Design review of an antibody Fv against a Brevundimonas DUF1493 protein

The target is a DUF1493 family protein from Brevundimonas, or possibly one domain of it. Its binding site is mostly helical and rich in acidic side chains, with small nonpolar patches and an adjoining loop.

Target sequence: MTQSEQAREIILEHVVGVLRGVTMSEGEAVTEATELYYDLGLSGEDLADAIDEIRAPYGTDFSGMDLRRYAPGEGYDPGFNILRDFREWRGKRTYRSLTVASLIEAIQAGSWSDR

Starting Fv: VH: DVQLQESGPSLVKPSQTLSLTCSVTGDSRKVKYLSWIRKFPGNRLEYMGYVNRKGDALYNPSLKSRISITRDTSKNQYYLDLNSVTTEDTATYYCANRSLSYWGQGTLVTVSA VL: DIVLTQSPATLSVTPGNSVSLSCRASQSVRFSLHWYQQKSHESPRLLIKYTTIRESGIPSRFSGSGSGTDFTLSINSVETEDFGMYFCQQSRDFPFTFGGGTKLEIK

This is the structural model for those sequences.
Amino acid sequence: MTQSEQAREIILEHVVGVLRGVTMSEGEAVTEATELYYDLGLSGEDLADAIDEIRAPYGTDFSGMDLRRYAPGEGYDPGFNILRDFREWRGKRTYRSLTVASLIEAIQAGSWSDR
Amino acid sequence: DVQLQESGPSLVKPSQTLSLTCSVTGDSRKVKYLSWIRKFPGNRLEYMGYVNRKGDALYNPSLKSRISITRDTSKNQYYLDLNSVTTEDTATYYCANRSLSYWGQGTLVTVSA
Amino acid sequence: DIVLTQSPATLSVTPGNSVSLSCRASQSVRFSLHWYQQKSHESPRLLIKYTTIRESGIPSRFSGSGSGTDFTLSINSVETEDFGMYFCQQSRDFPFTFGGGTKLEIK
């Protein structure tokens, strides 16, 4: 394993550890392809807390990240939820994909860039 | 900055419930998940379990039927209850955040008749 | 449970010399291995997380290495403040477990 591959694997272990703790799923398989919202159900404050814990040891700048692009926010919105559920039933995604891999890449780059 | 402080009795009789409180002061937003760890005589450490911000807890299976970890969101306090203690539960008890980067001072609890 | 075996149990060193402390896991923990220092009458202090990442405020003379089942904490040029207990801890599998510790003492 190269030094670059080892560095990425260490970041992966940290990200996985945070996500398992937030979701209470300490035995769950979490990989680089895992999506924070669509696979783990992270939204609202749980998502914000996870991002903060993930970035903190590295000082990664996530100030440019709009969390509402990736998951529903906190609060009640029955009209919006109904539309989201209908679209998801038809196979259309409301929110952009947020993967473990993209978090690792942001850490390695020093900041988050919306794509 | 955040500070963690354990409190509770230092002496508990066998068969009783050991009850401890962890108080979080300072920037309590940095401690949203709270772990309990104990250190036995002879320097053996045991991770007991943790509770998340929603109040869900995960326990070491060795303690599962005896342990309860809870929280009071209005007081920034976390609680450990360990039922049916024996002298083998004598240890220094610590609270810490989930990543174990912030620790309380520890409190020695002796279980003795 | 994953058993972590630390060696040696006691390590005597003259200040200024360098030492290495070993931690071995009964099964792979990948990189989810962390190191703590505990001095007399103090709570544990996180030194190294995820094998190699130094916690903020930890002097650069502390470093970690390894992967899978075999891990090392290195202290380059030991200072008198470094004497005490050192524990490894894994967070790969629940319940999280600690090693039995290595006592670092003055020779």
């Amino acid at each position: 394993m190269t030094q670059s591959e080892q560095a990425r694997e260490i970041i992966l272990e940290h990200v996985v550890g945070v996500l398992r703790g937030v979701t209470m799923s300490e035995g769950e398989a979490v990989t680089e392809a895992t999506e924070l919202y669509y696979d783990l159900g992270l939204s609202g404050e749980d998502l914000a807390d996870a991002i903060d814990e993930i970035r903190a040891p590295y000082g990664t700048d996530f100030s440019g990240m709009d969390l509402r692009r990736y998951a529903p926010g906190e609060g009640y919105d029955p009209g919006f939820n109904i539309l989201r559920d209908f679209r998801e039933w038809r196979g259309k995604r409301t929110y952009r994909s947020l993967t473990v891999a993209s978090l690792i890449e942001a850490i390695q780059a020093g900041s988050w860039s919306d794509r | 900055d955040v500070q963690l402080q354990e409190s509770g009795p230092s002496l508990v009789k066998p068969s009783q419930t050991l009850s401890l409180t962890c108080s979080v002061t300072g920037d309590s937003r940095k401690v949203k998940y709270l772990s309990w760890i104990r250190k036995f005589p002879g320097n053996r450490l045991e991770y007991m379990g943790y509770v998340n911000r929603k109040g869900d807890a995960l326990y070491n299976p060795s303690l599962k039927s005896r342990i309860s970890i809870t929280r009071d969101t209005s007081k920034n306090q976390y609680y450990l209850d360990l039922n049916s203690v024996t002298t083998e539960d004598t240890a220094t008890y610590y609270c810490a955040n989930r990543s174990l980067s912030y620790w309380g001072q520890g409190t020695l609890v002796t279980v003795s008749a | 449970d994953i058993v972590l075996t630390q060696s040696p149990a006691t390590l005597s060193v003259t200040p200024g010399n360098s030492v290495s402390l070993s931690c071995r896991a009964s099964q792979s923990v990948r990189f989810s291995l962390h190191w703590y220092q505990q001095k007399s009458h103090e709570s544990p202090r996180l030194l190294i997380k995820y094998t190699t990442i130094r916690e903020s405020g930890i002097p650069s003379r502390f470093s970690g290495s390894g992967s899978g089942t075999d891990f090392t904490l290195s202290i380059n040029s030991v200072e008198t403040e470094d004497f005490g207990m050192y524990f490894c801890q894994q967070s790969r599998d629940f319940p999280f477990t600690f090693g039995g510790g290595t006592k670092l003492e003055i020779k």

Every structure and binding effect described here is computed, and nothing is measured. Numbering is sequential along each chain, and binder residues are marked VH or VL.

In the starting model, VH Lys32, Arg53 and Lys54 face the target's acidic Glu45, Asp46 and Asp49. VH Tyr50 and Arg98 meet the target between Gly17 and Glu26, while VL CDR1 and CDR2 cover the target helix bearing Ile10 and Glu13. Each step edits the baseline, meaning the best design so far, and is compared with it.

1. The edits are VH K32N/R53H/K54R, and predicted affinity worsens greatly. The original residues form salt bridges with target Glu45, Asp46 and Asp49. These disappear and the Fv adopts a different pose, with VH Asn32 against target Glu45 and Glu74, VH His53 hydrogen-bonded to the target Tyr76 backbone, and VH Arg54 without a steady partner. Reduced positive charge opposite the acidic patch is a likely cause. The starting design remains the baseline.

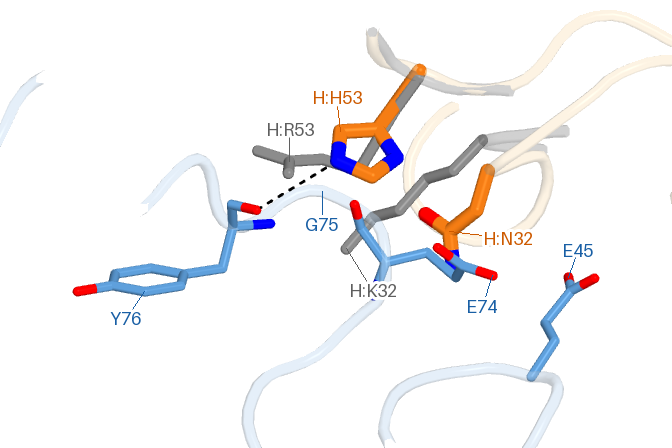
VH R53H/K32N near target Glu45, Glu74 and Tyr76, with the old binder laid onto the new pose, old side chains gray, new ones orange and target residues blue. Each close-up shows one of several predicted models, with close polar atoms joined by dashes; some don't hold up in repeat predictions, and the text doesn't count them.

2. The VL V29T/R30D/F31G variant seems, by prediction, to bind far less strongly than the baseline. VL Val29 only grazes target Glu13, but VL Arg30 pairs with Glu9 and Glu13, and VL Phe31 lies across Gln6, Glu9, Ile10 and Glu13. The variant cannot be placed reliably. Removing the ring while setting a carboxylate near two glutamates plausibly undermines this contact, and the edits are dropped.

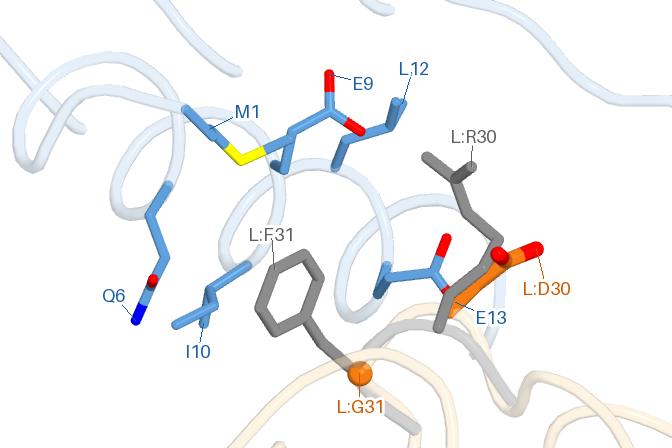
VL F31G/R30D, laid onto the earlier pose, near target Gln6, Glu9, Ile10 and Glu13.

3. With VH Y33R/R98Q and VL S32N, predicted recognition of the target is much poorer than in the baseline. Before editing, VH Tyr33 rests on target Val22 and VL Ser32 hydrogen-bonds to target Glu13. VH Arg98 bonds to the target Gly17 backbone, lies over Gly21 and pairs with Glu26. No dependable pose emerges afterward, so the loss cannot be traced to one contact. The baseline stands.

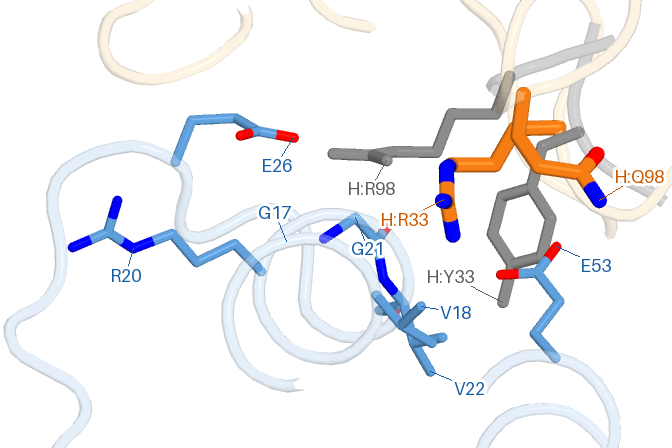
VH R98Q/Y33R, laid onto the earlier pose, near target Gly17, Gly21, Val22 and Glu26.

4. For VL R30G, the computed result is a gain in binding over the baseline. The arginine's salt bridges to target Glu9 and Glu13 vanish, and glycine only brushes Glu13. However, the backbones of VL Phe31 and Ser32 now hydrogen-bond to that glutamate. VH Tyr50 also gains a bond to the target Gly21 backbone, while VL Thr52 eases off target Ile10. Glycine may let the loop settle against the helix, where backbone bonds could be worth more than exposed charge pairs. The edit is carried forward.

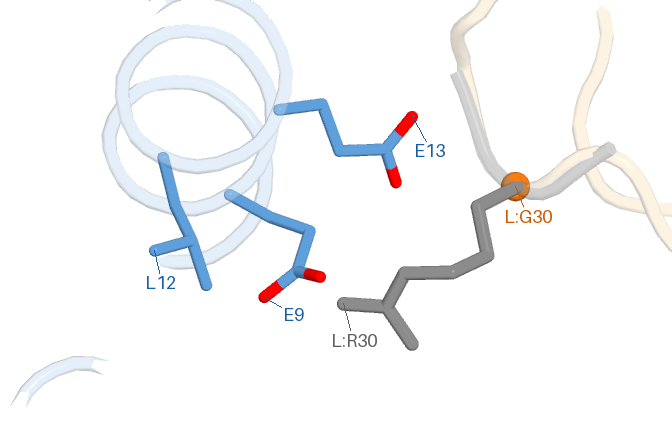
VL R30G beside target Glu9, Leu12 and Glu13.

5. Given VH N52Y and VL F31R/F94N, the variant is expected to fall far short of the baseline in binding. In the baseline, VH Asn52 touches target Met24, VL Phe94 meets target Glu26, and VL Phe31 spreads over the helix around target Ile10 and reaches Met1. The variant has no reliable placement. Lost aromatic packing and crowding at Met24 are both possible causes, and none of the edits is kept.

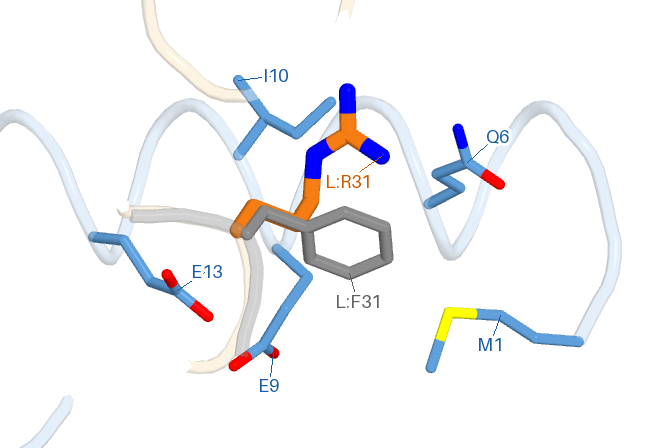
VL F31R, laid onto the earlier pose, near target Met1, Gln6, Glu9, Ile10 and Glu13.

6. Should VH D56N/L58I and VL T52I be adopted, the target is predicted to be held about as tightly. VH Asn56 keeps the contact with target Met24, and VH position 58 shifts from Glu26 to Met24. VL Ile52 packs against target Ile10, which threonine only skims. VH Tyr33 gains target Glu53, but VH Tyr50 loses its bond to Gly21 and VL Phe96 leaves Glu26. These changes may offset one another. The baseline is unchanged.

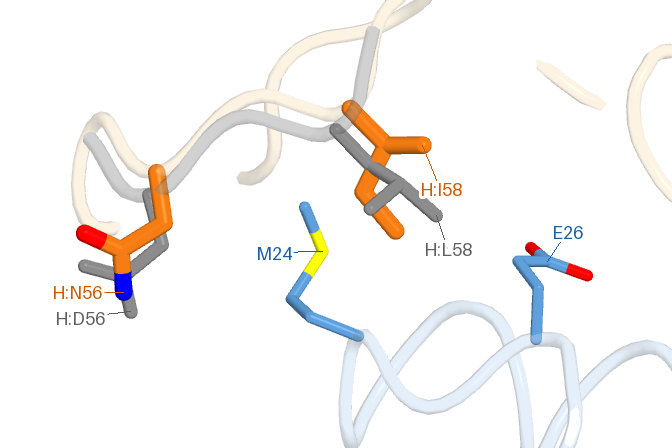
VH L58I/D56N beside target Met24 and Glu26.

7. The edits are VH K32M/R53D/R98Q, and predicted affinity worsens sharply. Each removes a basic residue from a salt bridge: VH Lys32 with target Asp52, VH Arg53 with Glu45 and Asp49, and VH Arg98 with Glu26. The new pose is too uncertain to read, but VH Asp53 would probably be repelled by the acidic patch. The edits are discarded.

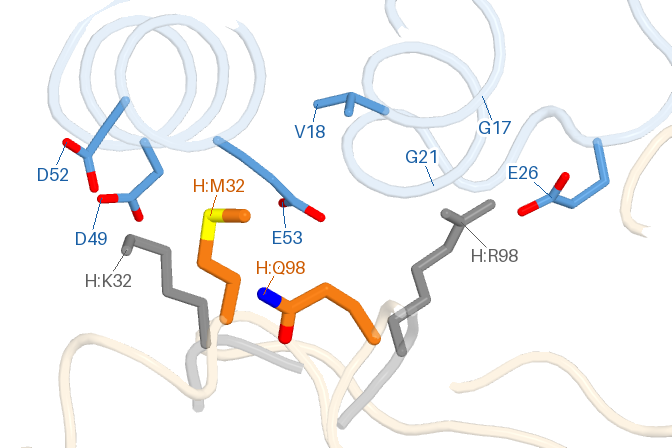
VH R98Q/K32M, laid onto the earlier pose, near target Gly17, Gly21, Glu26, Asp49 and Asp52.

8. The variant with VH D56N/R98A and VL F31A appears in the model to bind much less strongly than the baseline. Alanine can reproduce neither the reach of VH Arg98 to target Gly17, Gly21 and Glu26 nor the broad cover VL Phe31 gives the helix. These truncations seem likelier causes than the similarly sized replacement of VH Asp56 beside target Met24, although there is no trustworthy pose to confirm it. The baseline stays.

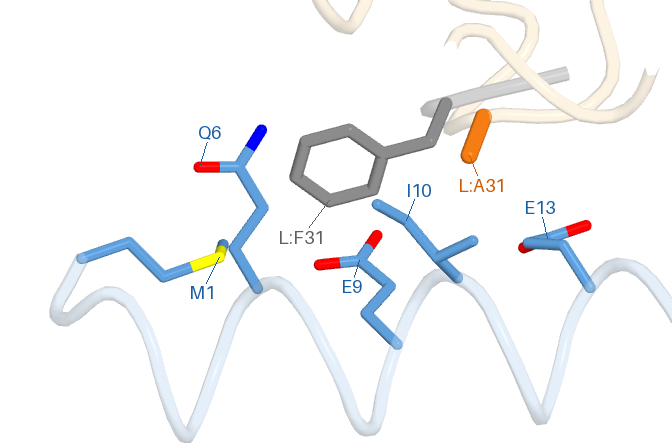
VL F31A with target Met1, Gln6, Glu9, Ile10 and Glu13.

9. With VH Y50L and VL G30S/S32L, predicted recognition is far poorer than in the baseline. VH Tyr50 packs against target Gly21, Met24 and Glu26, hydrogen-bonding to Glu26 and the Gly21 backbone. VL Ser32 holds target Glu13 through both side chain and backbone. Leucine side chains cannot make such bonds, and serine at VL position 30 might restrict the loop. The variant cannot be positioned with confidence, so these remain inferences. The edits are dropped.

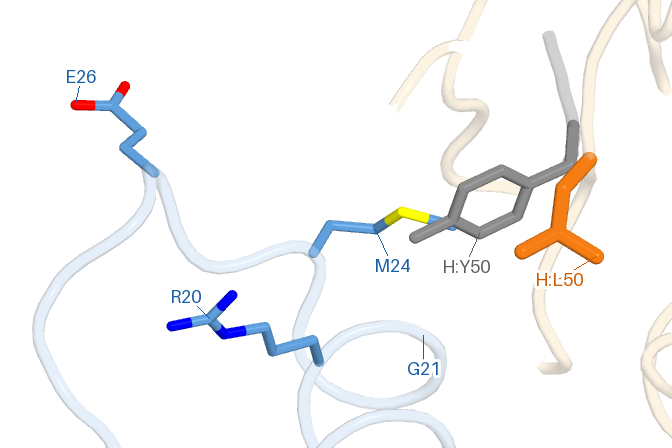
VH Y50L with target Arg20, Gly21, Met24 and Glu26.

10. For VH R53K/R98Y with VL T52I, the computed result is approximate parity in binding with the baseline. VH Lys53 preserves the salt bridges to target Glu45 and Asp49. VH Tyr98 keeps the bond to the target Gly17 backbone and the packing over Gly21, giving up the salt bridge to Glu26. VL Ile52 adds packing on target Ile10 and VH Lys32 on Asp52, while VL Phe96 loses Glu26. The Glu26 salt bridge thus looks dispensable in this combination. The baseline is retained.

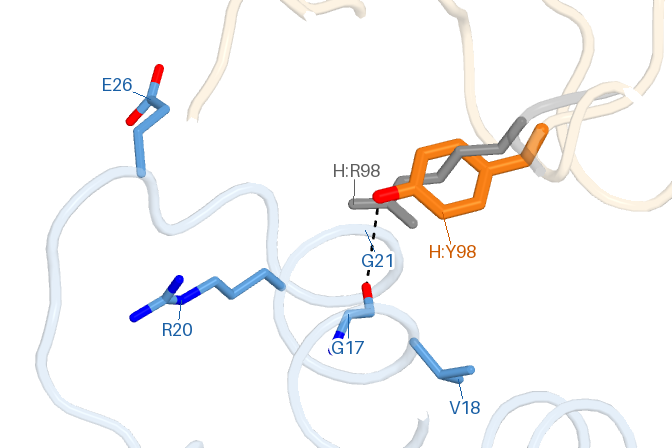
VH R98Y beside target Gly17, Gly21 and Glu26.

11. Given VH K30R/Y33L and VL T52I, the variant is expected to surpass the baseline in binding. VH Leu33 sits on target Gly21, whereas tyrosine rests on Val22, and VL Ile52 firms up the contact with target Ile10. VH position 30 has no steady contact either way. VH Lys32 gains packing on target Asp52, while VH Tyr50 loses its bond to Gly21 and VL Phe96 its contact with Glu26. A better nonpolar fit is plausible, but no edit is isolated, and VL T52I also appears in two neutral steps. All three edits enter the baseline.

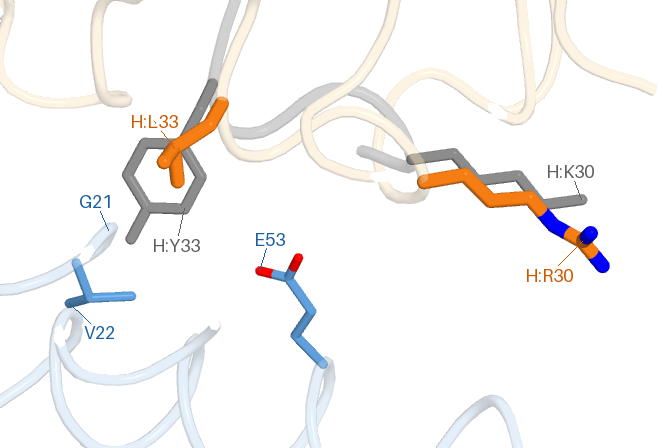
VH Y33L/K30R with target Gly21, Val22 and Glu53.

12. Should VH D56N be adopted alone, the modelled hold on the target is about equally tight. Both aspartate and asparagine lie against target Met24, suggesting that charge matters little here. VH Asn52 gains a hydrogen bond to the target Val22 backbone without evident benefit. The edit is not taken up at this step.

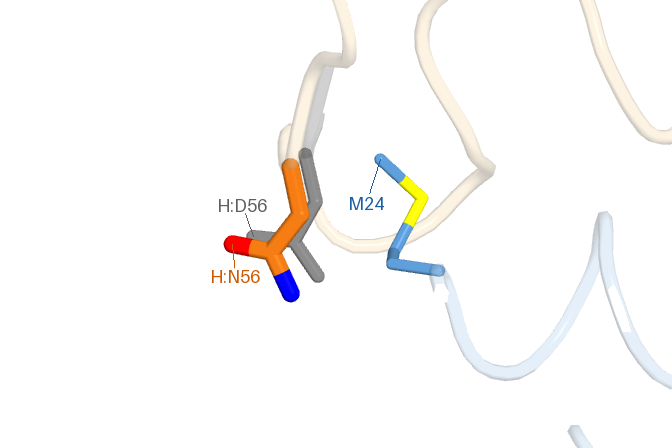
VH D56N beside target Met24.

13. The edit is VH V31I, and predicted affinity is essentially maintained. Neither side chain makes steady contact with the target, which fits the result. VH Asn52 trades packing on target Met24 for a bond to the Val22 backbone, and VH Leu58 picks up Met24. The baseline keeps valine.

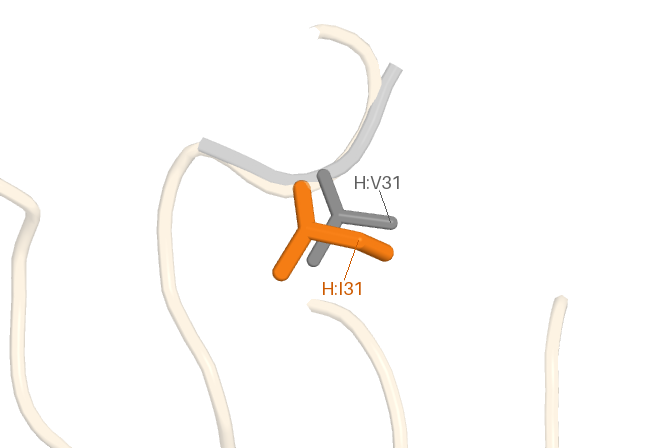
VH V31I, with no target residue close enough to be drawn.

14. The VH L33I variant seems, by prediction, to bind about as strongly as the baseline. Isoleucine keeps leucine's contact with target Gly21 and adds Val22, whose backbone again bonds to VH Asn52. This patch apparently accepts either aliphatic shape. Leucine stays.

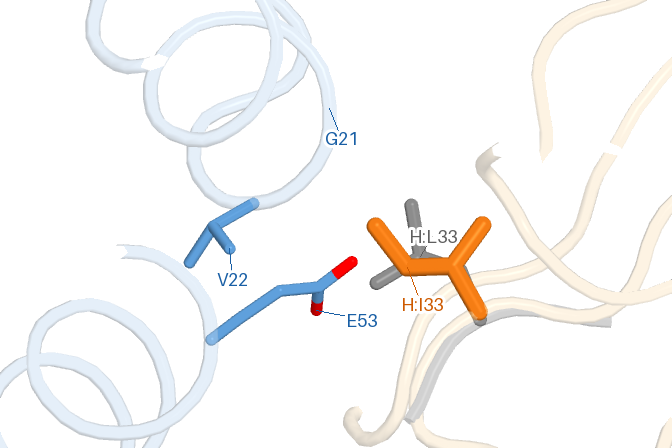
VH L33I beside target Gly21, Val22 and Glu53.

15. In the VH D56N/L58I/S101E variant, predicted recognition improves over the baseline. VH Ile58 spans target Met24 and Glu26, where leucine meets only Glu26. VH Asn56 draws back from Met24, and VH Lys32 loses its packing on target Asp52. VH position 101 has no steady contact before or after. The contacts do not clearly explain the gain, since VH D56N/L58I is also part of neutral step 6 and VH S101E is never tested alone. All three edits are kept.

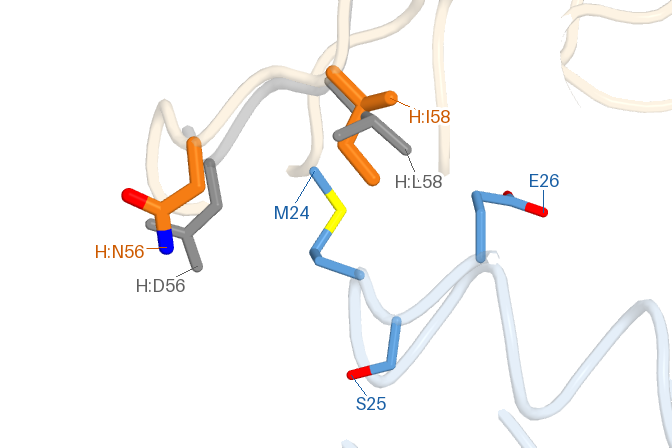
VH L58I/D56N beside target Met24, Ser25 and Glu26.

The design from step 15 is the best overall. It carries VH K30R/Y33L/D56N/L58I/S101E and VL R30G/T52I, has a confidently modelled interface, and is predicted to bind far better than the start.

Final Fv: VH: DVQLQESGPSLVKPSQTLSLTCSVTGDSRRVKLLSWIRKFPGNRLEYMGYVNRKGNAIYNPSLKSRISITRDTSKNQYYLDLNSVTTEDTATYYCANRSLEYWGQGTLVTVSA VL: DIVLTQSPATLSVTPGNSVSLSCRASQSVGFSLHWYQQKSHESPRLLIKYTIIRESGIPSRFSGSGSGTDFTLSINSVETEDFGMYFCQQSRDFPFTFGGGTKLEIK

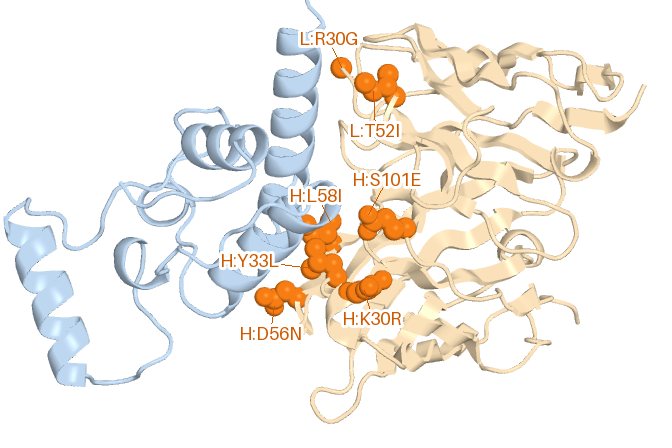
The final complex, with the target pale blue, the binder pale orange and side chains that differ from the start as orange spheres.

The predictions favor a binder that engages three neighboring regions of this target. Opposite the acidic stretch from Glu45 to Glu53, they favor basic side chains at VH 32, 53 and 54, with lysine or arginine apparently serving at VH 53. Over target Gly17 to Glu26, they favor VH Tyr50, aliphatic residues at VH 33 and 58, and a long hydrogen-bond donor at VH 98, such as arginine or tyrosine, that can cover Gly21 and reach the Gly17 backbone. VH Asn52 and VL Phe94 add packing there. Along the helix bearing target Ile10 and Glu13, they favor VL Gly30, Phe31, Ser32 and Ile52, which combine nonpolar packing with hydrogen bonds to Glu13.

They disfavor removing or reversing positive charge at the acidic patch, and replacing the ring of VL Phe31 or the hydroxyl-bearing VH Tyr50 and VL Ser32. Glutamine and alanine at VH 98 also fare poorly, though all these warnings rest on combined edits. Nor does every target carboxylate need a basic partner: the only predicted gain traced to a single edit, VL R30G, exchanges salt bridges for backbone hydrogen bonds.